Q: The target is the molybdopterin synthase catalytic subunit from Parachela: MDFAEICEEKFDINRYLGLLCHPGCGGTSVFMGTSRCTSKISDKTVKALDYTAYVPMAVKKLKDVCVNARRTCAVGNIVVAHRVGYVPVGEPGLFVGVSAPHRQAAIQCMDLTITAIKAGVPVWKEEVYEDDTRAWTTNAECFWLPKPPTHSTDLPQK

The starting minibinder is: SEEEKKLREVQKKMEDLFDEFDKTADELEGSGVSKELKDAYKGFAKDAKENWRLLNGAPVNAKRLFLRQAKQKFKAFLEEIKKQQ

Computed backbone of the complex, before any changes:
Amino acid sequence: MDFAEICEEKFDINRYLGLLCHPGCGGTSVFMGTSRCTSKISDKTVKALDYTAYVPMAVKKLKDVCVNARRTCAVGNIVVAHRVGYVPVGEPGLFVGVSAPHRQAAIQCMDLTITAIKAGVPVWKEEVYEDDTRAWTTNAECFWLPKPPTHSTDLPQK
Amino acid sequence: SEEEKKLREVQKKMEDLFDEFDKTADELEGSGVSKELKDAYKGFAKDAKENWRLLNGAPVNAKRLFLRQAKQKFKAFLEEIKKQQ
Repeated sequence: MDFAEICEEKFDINRYLGLLCHPGCGGTSVFMGTSRCTSKISDKTVKALDYTAYVPMAVKKLKDVCVNARRTCAVGNIVVAHRVGYVPVGEPGLFVGVSAPHRQAAIQCMDLTITAIKAGVPVWKEEVYEDDTRAWTTNAECFWLPKPPTHSTDLPQK
Repeated sequence: SEEEKKLREVQKKMEDLFDEFDKTADELEGSGVSKELKDAYKGFAKDAKENWRLLNGAPVNAKRLFLRQAKQKFKAFLEEIKKQQ
């Protein structure tokens, strides 16, 4: 079973863990992307991330990621969630969980799913600083538009 | 309303950007740039138009964010095209 949501409220982690339970699965992997107090684009201290999305589109893209991940990985349940709105430092903004028969498949599918979410799900991120100033990140969570190939290297974006 | 006015403005800007996409696609057909770059650009242009369609009904702030990101990626493509010419 695949579960995908966009929500403004704090994640209900126990609910997600319950959705991951599968009698044929001995391995479960979980990733939480949490807001950090440091910034790659500023020396200011971050107090929150403020996420914007068009929810109908973002939910559709999250579900598409799950369908594609299941084509690549033999897994039980997939749970993906992303927050919108104001997410204080220390709170998770992204949840990815995968249950599988064994550990390796659960971990590999989780990593593939995280990568696909960051590449294909349109969610825009603004850093909110302790002095209440704000900045949009140019390294958006969403890379759903392809980047041009280069002649020498195809380096990962930040 | 003010919202409707802002939505029309962002729609026009996105249509203008899509016209630039089409003009660039025509120029690429006659260029010596790699097949890989041509295919990536066509994929980008197609995906941008598809995703814009999915944003129908979205609030103006989401549409403006999309437009800004599409412009940034288009500029990156133009720079790479220039390097290969």

Where do they meet?

A: The binder's second and third helices and their connecting loop cover target Y54, M57, K61, W124, W136 and a proline-rich loop spanning W144 to H151. All structures and binding effects here are computed, not measured.

Q: Binder N51, in helix 2, touches target M57 and W144 and hydrogen-bonds to K61. Is N51Y predicted to bind more tightly than the start?

A: No, less tightly, with no reliable placement. Losing the K61 bond may contribute.

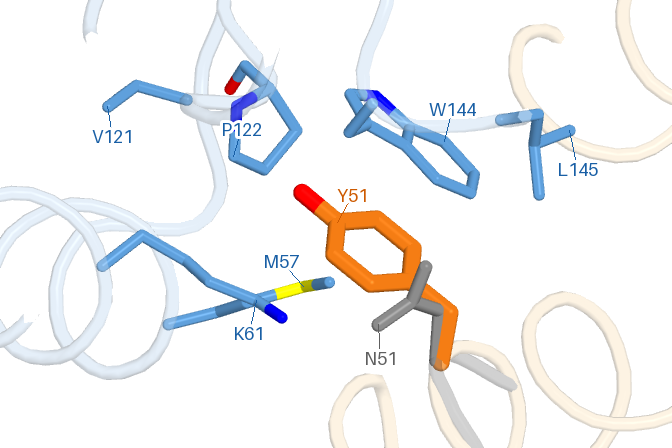
N51Y overlaid on the starting pose near target M57, K61 and W144, with the old side chain gray, the new orange and the target blue. Here and below, any dashes link polar atoms that lie close in one sampled model; the text follows the consensus of the predictions, so the two can differ.

Q: Are E36Y, L65Y and Q84H beneficial in the model? E36 touches target P149; L65 touches T52, W124 and W136; Q84 touches H151.

A: No, detrimental, and the pose is uncertain. Tyrosine might crowd the tryptophans, but no mutation is isolated.

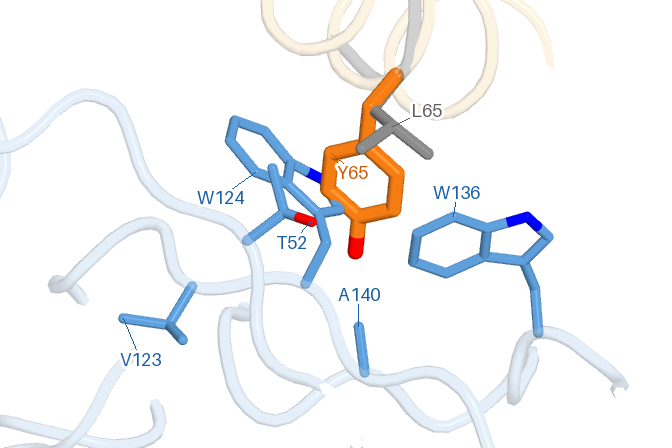
L65Y overlaid on the starting pose near target T52, W124 and W136.

Q: Q69, in helix 3, hydrogen-bonds to target W124. Does Q69T improve or worsen predicted binding?

A: It improves it, becoming the current lead. Threonine keeps the bond and adds packing on target W144, while binder F77 gains target P146. A shorter side chain probably allows a closer fit.

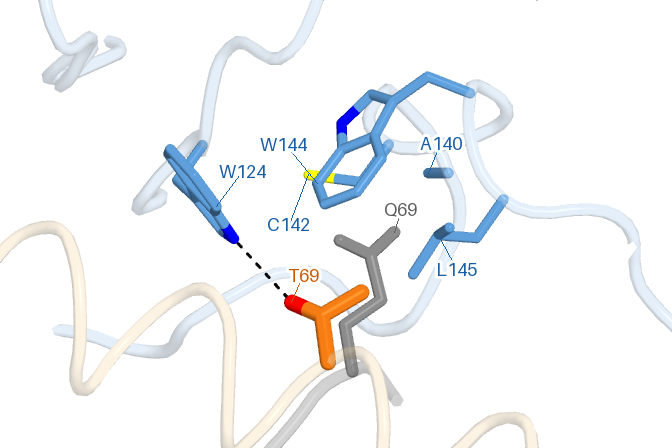
Q69T near target W124 and W144.

Q: Do D47T, K73R and K83R tighten predicted binding? D47 touches target P146, K73 meets L145 and bonds to its backbone, and K83 has no lasting partner.

A: Yes, and all are kept. T47 adds target L145, R73 bonds to the L145 and P146 backbones, and R83 stays free. Arginine's branched tip plausibly suits exposed carbonyls, though credit is shared.

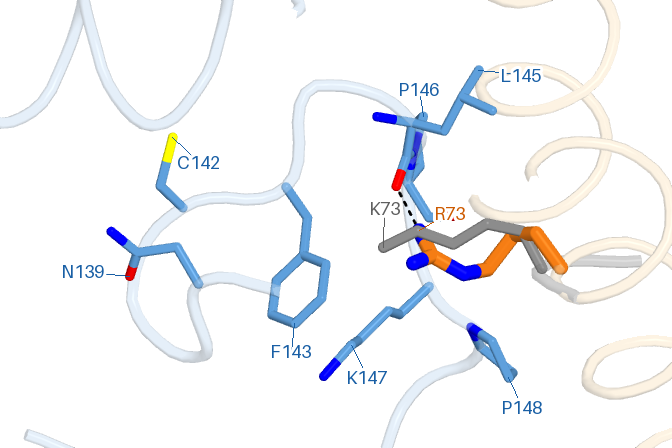
K73R near target L145, P146 and K147.

Q: Are L55V, F77D and Q84L expected to help? L55 rests on target Y54 and M57, F77 on P146 through P148, and Q84 is now free.

A: No, they are strongly detrimental, leaving no dependable pose. Both contacting residues lose nonpolar surface, a likely cost.

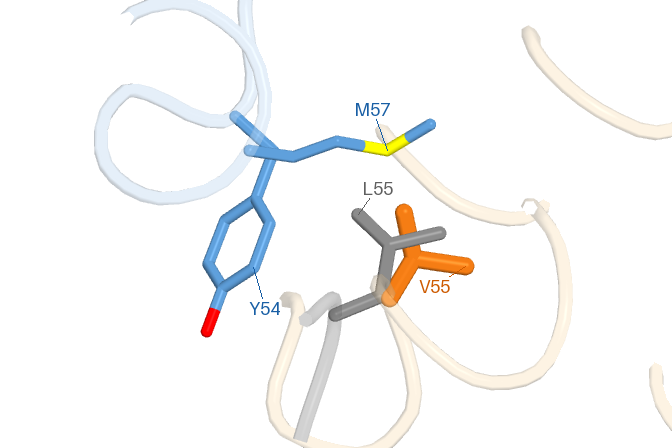
L55V near target Y54 and M57.

Q: What is the predicted effect of E36K with L55Q, at the contacts with target P149 and with Y54 and M57, respectively?

A: Binding worsens greatly, without a trustworthy pose. Polar glutamine may suit that greasy patch poorly, though the charge reversal could also matter.

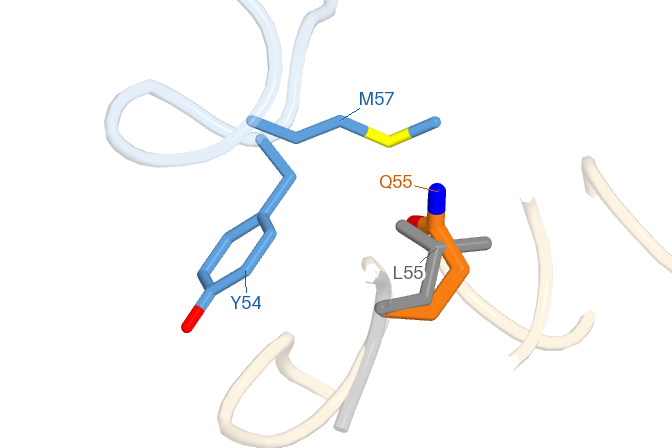
L55Q overlaid on the lead's pose near target Y54 and M57.

Q: L37 touches target P149, F44 touches L145 and P146, and L65 lies against the tryptophans. Does L37T, F44Q, L65N bind more tightly in the model?

A: No, less tightly. T37 only grazes target P149, Q44 loses L145, and N65 retains just W124, despite adding a backbone hydrogen bond. Binder R73 also loses its P146 bond. Polar replacements apparently sacrifice useful packing.

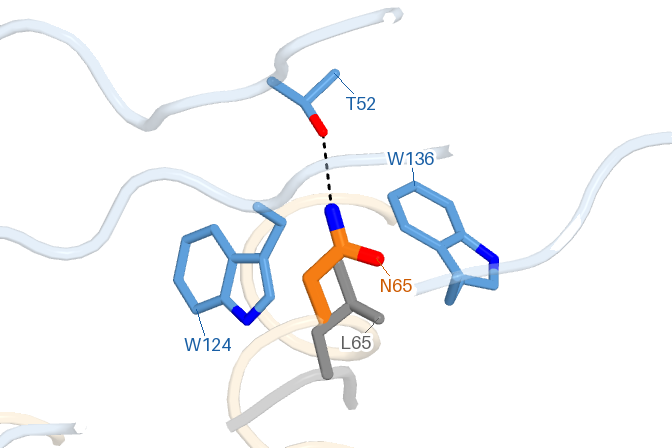
L65N near target T52, W124 and W136.

Q: Are L55A, A62G and R73S predicted to be beneficial? L55 covers target Y54 and M57, A62 brushes W124, and R73 grips the loop backbone.

A: No, severely detrimental, and the binder cannot be placed reliably. Every side chain shrinks, presumably giving up contact.

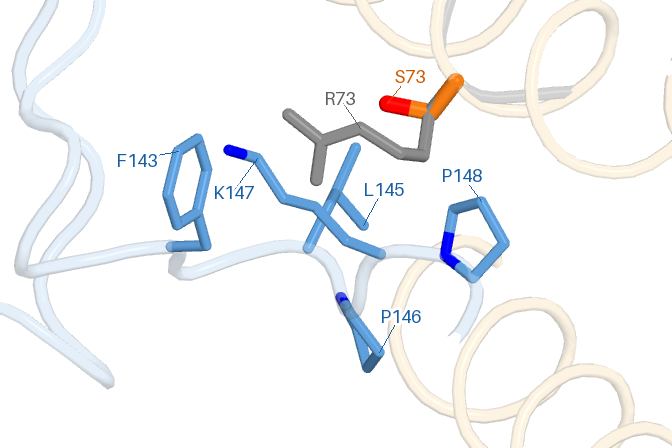
R73S overlaid on the lead's pose near target L145, P146 and K147.

Q: A40, in helix 2, skims target P146, K147 and P149. Does A40S improve or worsen modelled binding?

A: Neither, so the current lead stays. Serine bonds to the target's K147 backbone, perhaps merely replacing bonds to water.

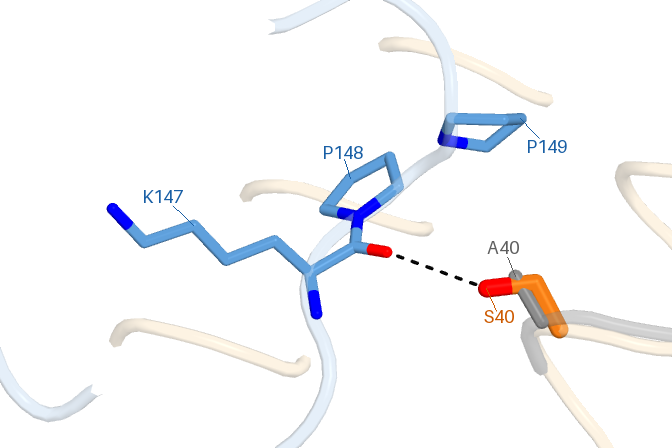
A40S near target K147, P148 and P149.

Q: Do T47Y, T69W and Q84N tighten predicted binding? T47 touches target L145 and P146, T69 meets W124 and W144, and Q84 is free.

A: No, it is far weaker, with an unresolved pose. Large rings may not fit where the threonines sit.

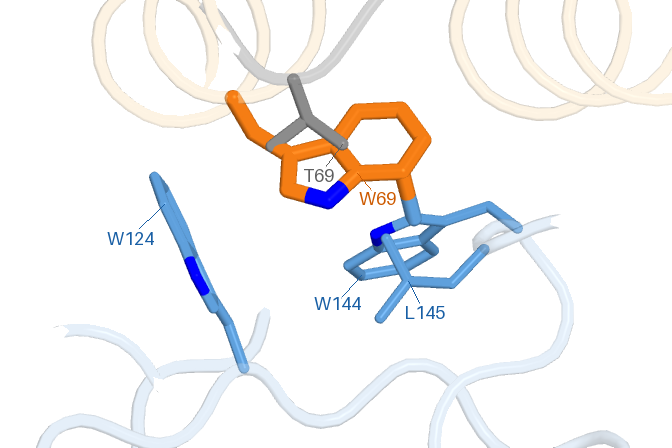
T69W near target W124, W144 and L145.

Q: Do N51Q and A58V help in the model? N51 meets target M57 and K61; A58, in the connecting loop, touches Y54.

A: No, they hurt badly. No credible pose emerges, so contacts cannot assign blame.

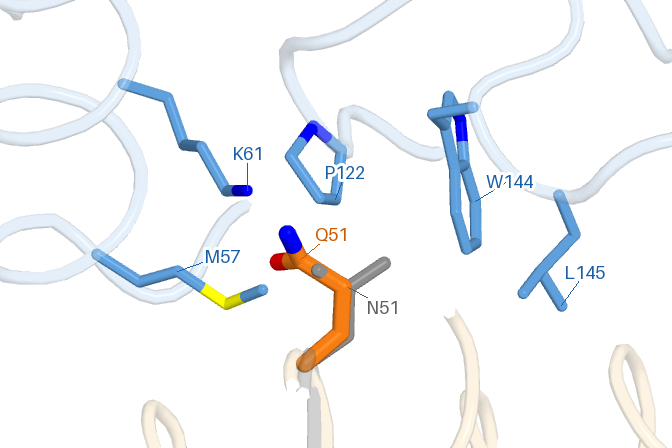
N51Q overlaid on the lead's pose near target M57 and K61.

Q: E80, in helix 3, lies against target P148. What does E80L do to predicted binding?

A: It worsens it sharply, leaving the pose in doubt. This edge may need a polar residue, but the earlier contact doesn't explain the drop.

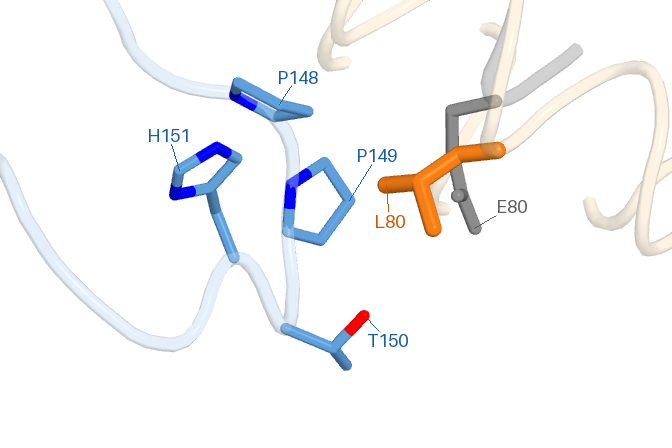
E80L near target P148, P149 and H151.

Q: Is N51Y, L54E, F77Y predicted to bind more tightly? N51 meets target M57 and K61, L54 touches M57 and K60, and F77 covers P146 through P148.

A: Yes, and it becomes the current lead. Y51 packs against target M57, K61, P122 and W144 and bonds to the G120 backbone. E54 forms a salt bridge with K61. Y77 adds bonds to the P146 and K147 backbones, while binder R73 loses its P146 bond. Since N51Y alone was unfavorable, context seems decisive: E54 may take over engaging the lysine.

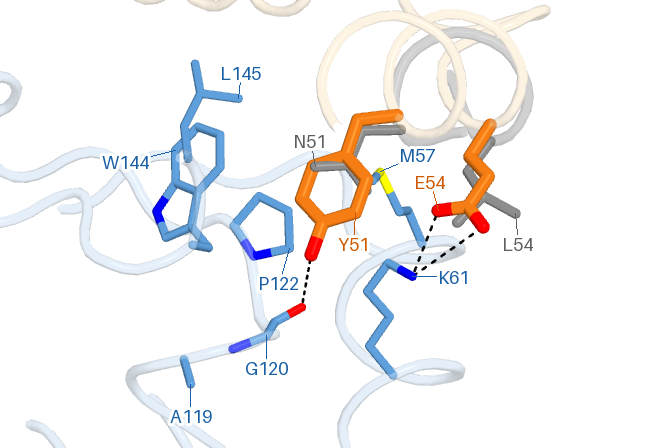
N51Y and L54E near target M57, K61, G120 and W144.

Q: In helix 3, A62 hardly reaches target W124, and Q72 brushes N139. Are A62I and Q72D expected to be beneficial?

A: Yes, greatly, and both are kept. I62 contacts target A53, Y54 and W124, D72 settles against N139, and binder Y51 gains a bond to the W144 backbone. Isoleucine probably fills a hydrophobic gap, though its share isn't isolated.

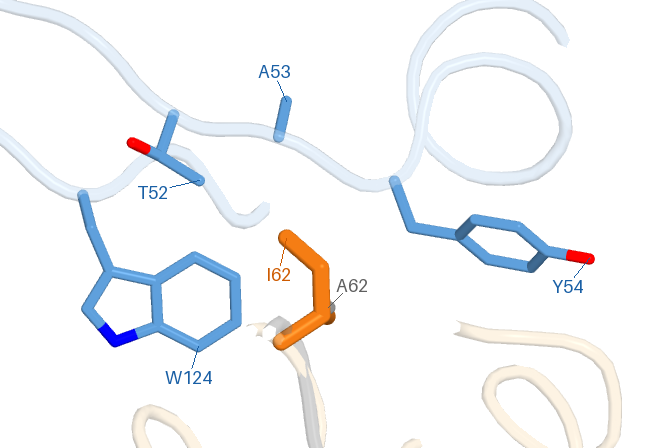
A62I near target A53, Y54 and W124.

Q: Do E36Y, A58N and F66M improve or worsen predicted binding? E36 touches target P149, A58 touches Y54, and F66 touches W124 and W144.

A: They worsen it. Y36 and M66 keep those partners, but N58 lets go and binder Y51 loses its W144 bond. Methionine may also match the tryptophans less well than a ring.

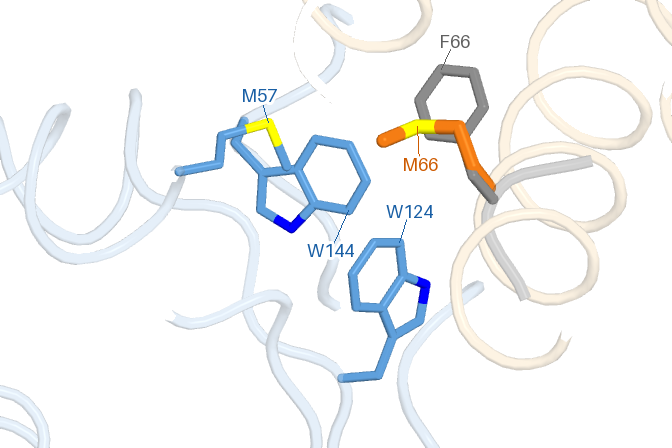
F66M near target M57, W124 and W144.

Q: Do A58V, R68L and R83W tighten modelled binding? The old residues touch target Y54, W136 and H151, respectively.

A: No, it is much weaker. V58 and W83 keep their partners, L68 shifts to target T138, and binder Y51 loses its W144 bond. New hydrogen bonds appear elsewhere, so contacts explain the large loss poorly.

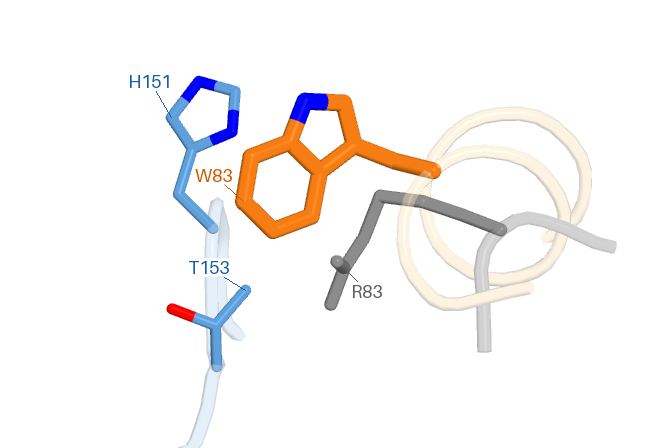
R83W near target H151 and T153.

Q: Are E36A, A48V and R68N beneficial in the predictions? E36 touches target P149, A48 skims L145, and R68 touches W136.

A: No, inconsequential, and they aren't kept. A36 and V48 behave as before, while N68 disengages. Binder D72 gains a bond to target N139, perhaps offsetting packing lost by binder F44 and R73.

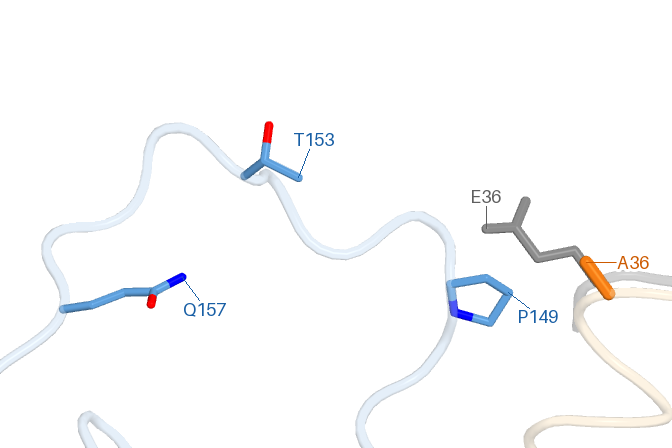
E36A near target P149, T153 and Q157.

Q: In the current lead, A40 just grazes target P149. Does A40S improve or worsen predicted binding here?

A: Neither, and it is left out. The bond to the target's K147 backbone returns and binder F44 gains target P146, apparently without net benefit.

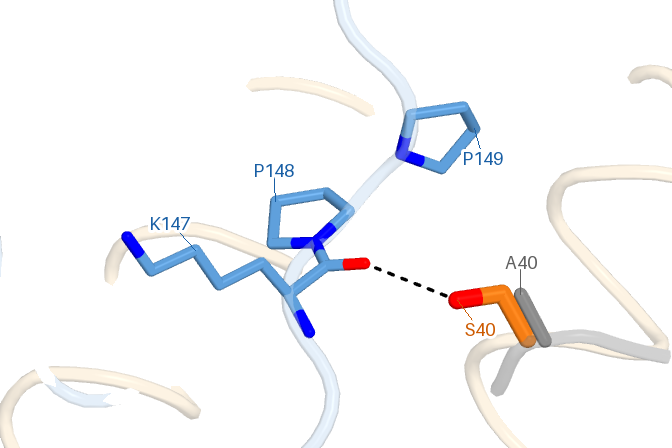
A40S beside target K147, P148 and P149.

Q: Which design is best overall?

A: The one carrying D47T, N51Y, L54E, A62I, Q69T, Q72D, K73R, F77Y and K83R. Its interface is confidently modelled, and its predicted binding far exceeds the start's: SEEEKKLREVQKKMEDLFDEFDKTADELEGSGVSKELKDAYKGFAKTAKEYWRELNGAPVNIKRLFLRTAKDRFKAYLEEIKRQQ

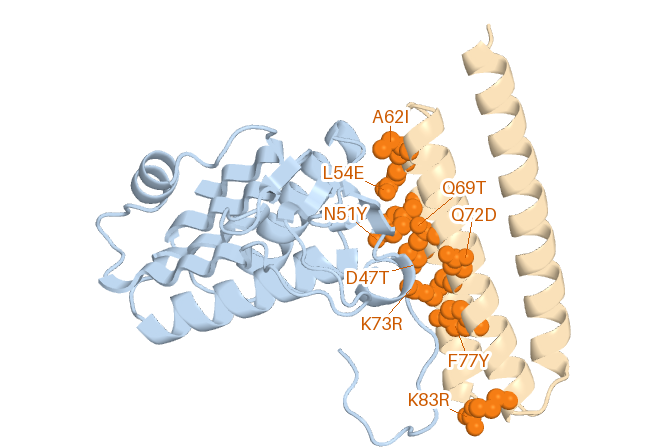
The final complex, with the target pale blue, the binder pale orange and changed side chains as orange spheres.

Q: What does this target want from a binder?

A: The predictions favor hydrophobic binder residues L55, I62, L65 and F66 over target Y54, M57, W124 and W136, with compact, hydrogen-bonding T69 beside W124 and W144. They favor binder Y51 accompanied by acidic E54 at target K61. Along the proline-rich loop, they favor packing from binder L37 and F44, backbone hydrogen bonds from R73 and Y77, and glutamate at 80.

They disfavor E80L, N51Y on its own, and combinations that shrink L55 or make the hydrophobic contacts polar, enlarge A58, or put bulky rings at 47 and 69. Most of that evidence comes from grouped mutations, and an extra hydrogen bond, as with A40S, need not help.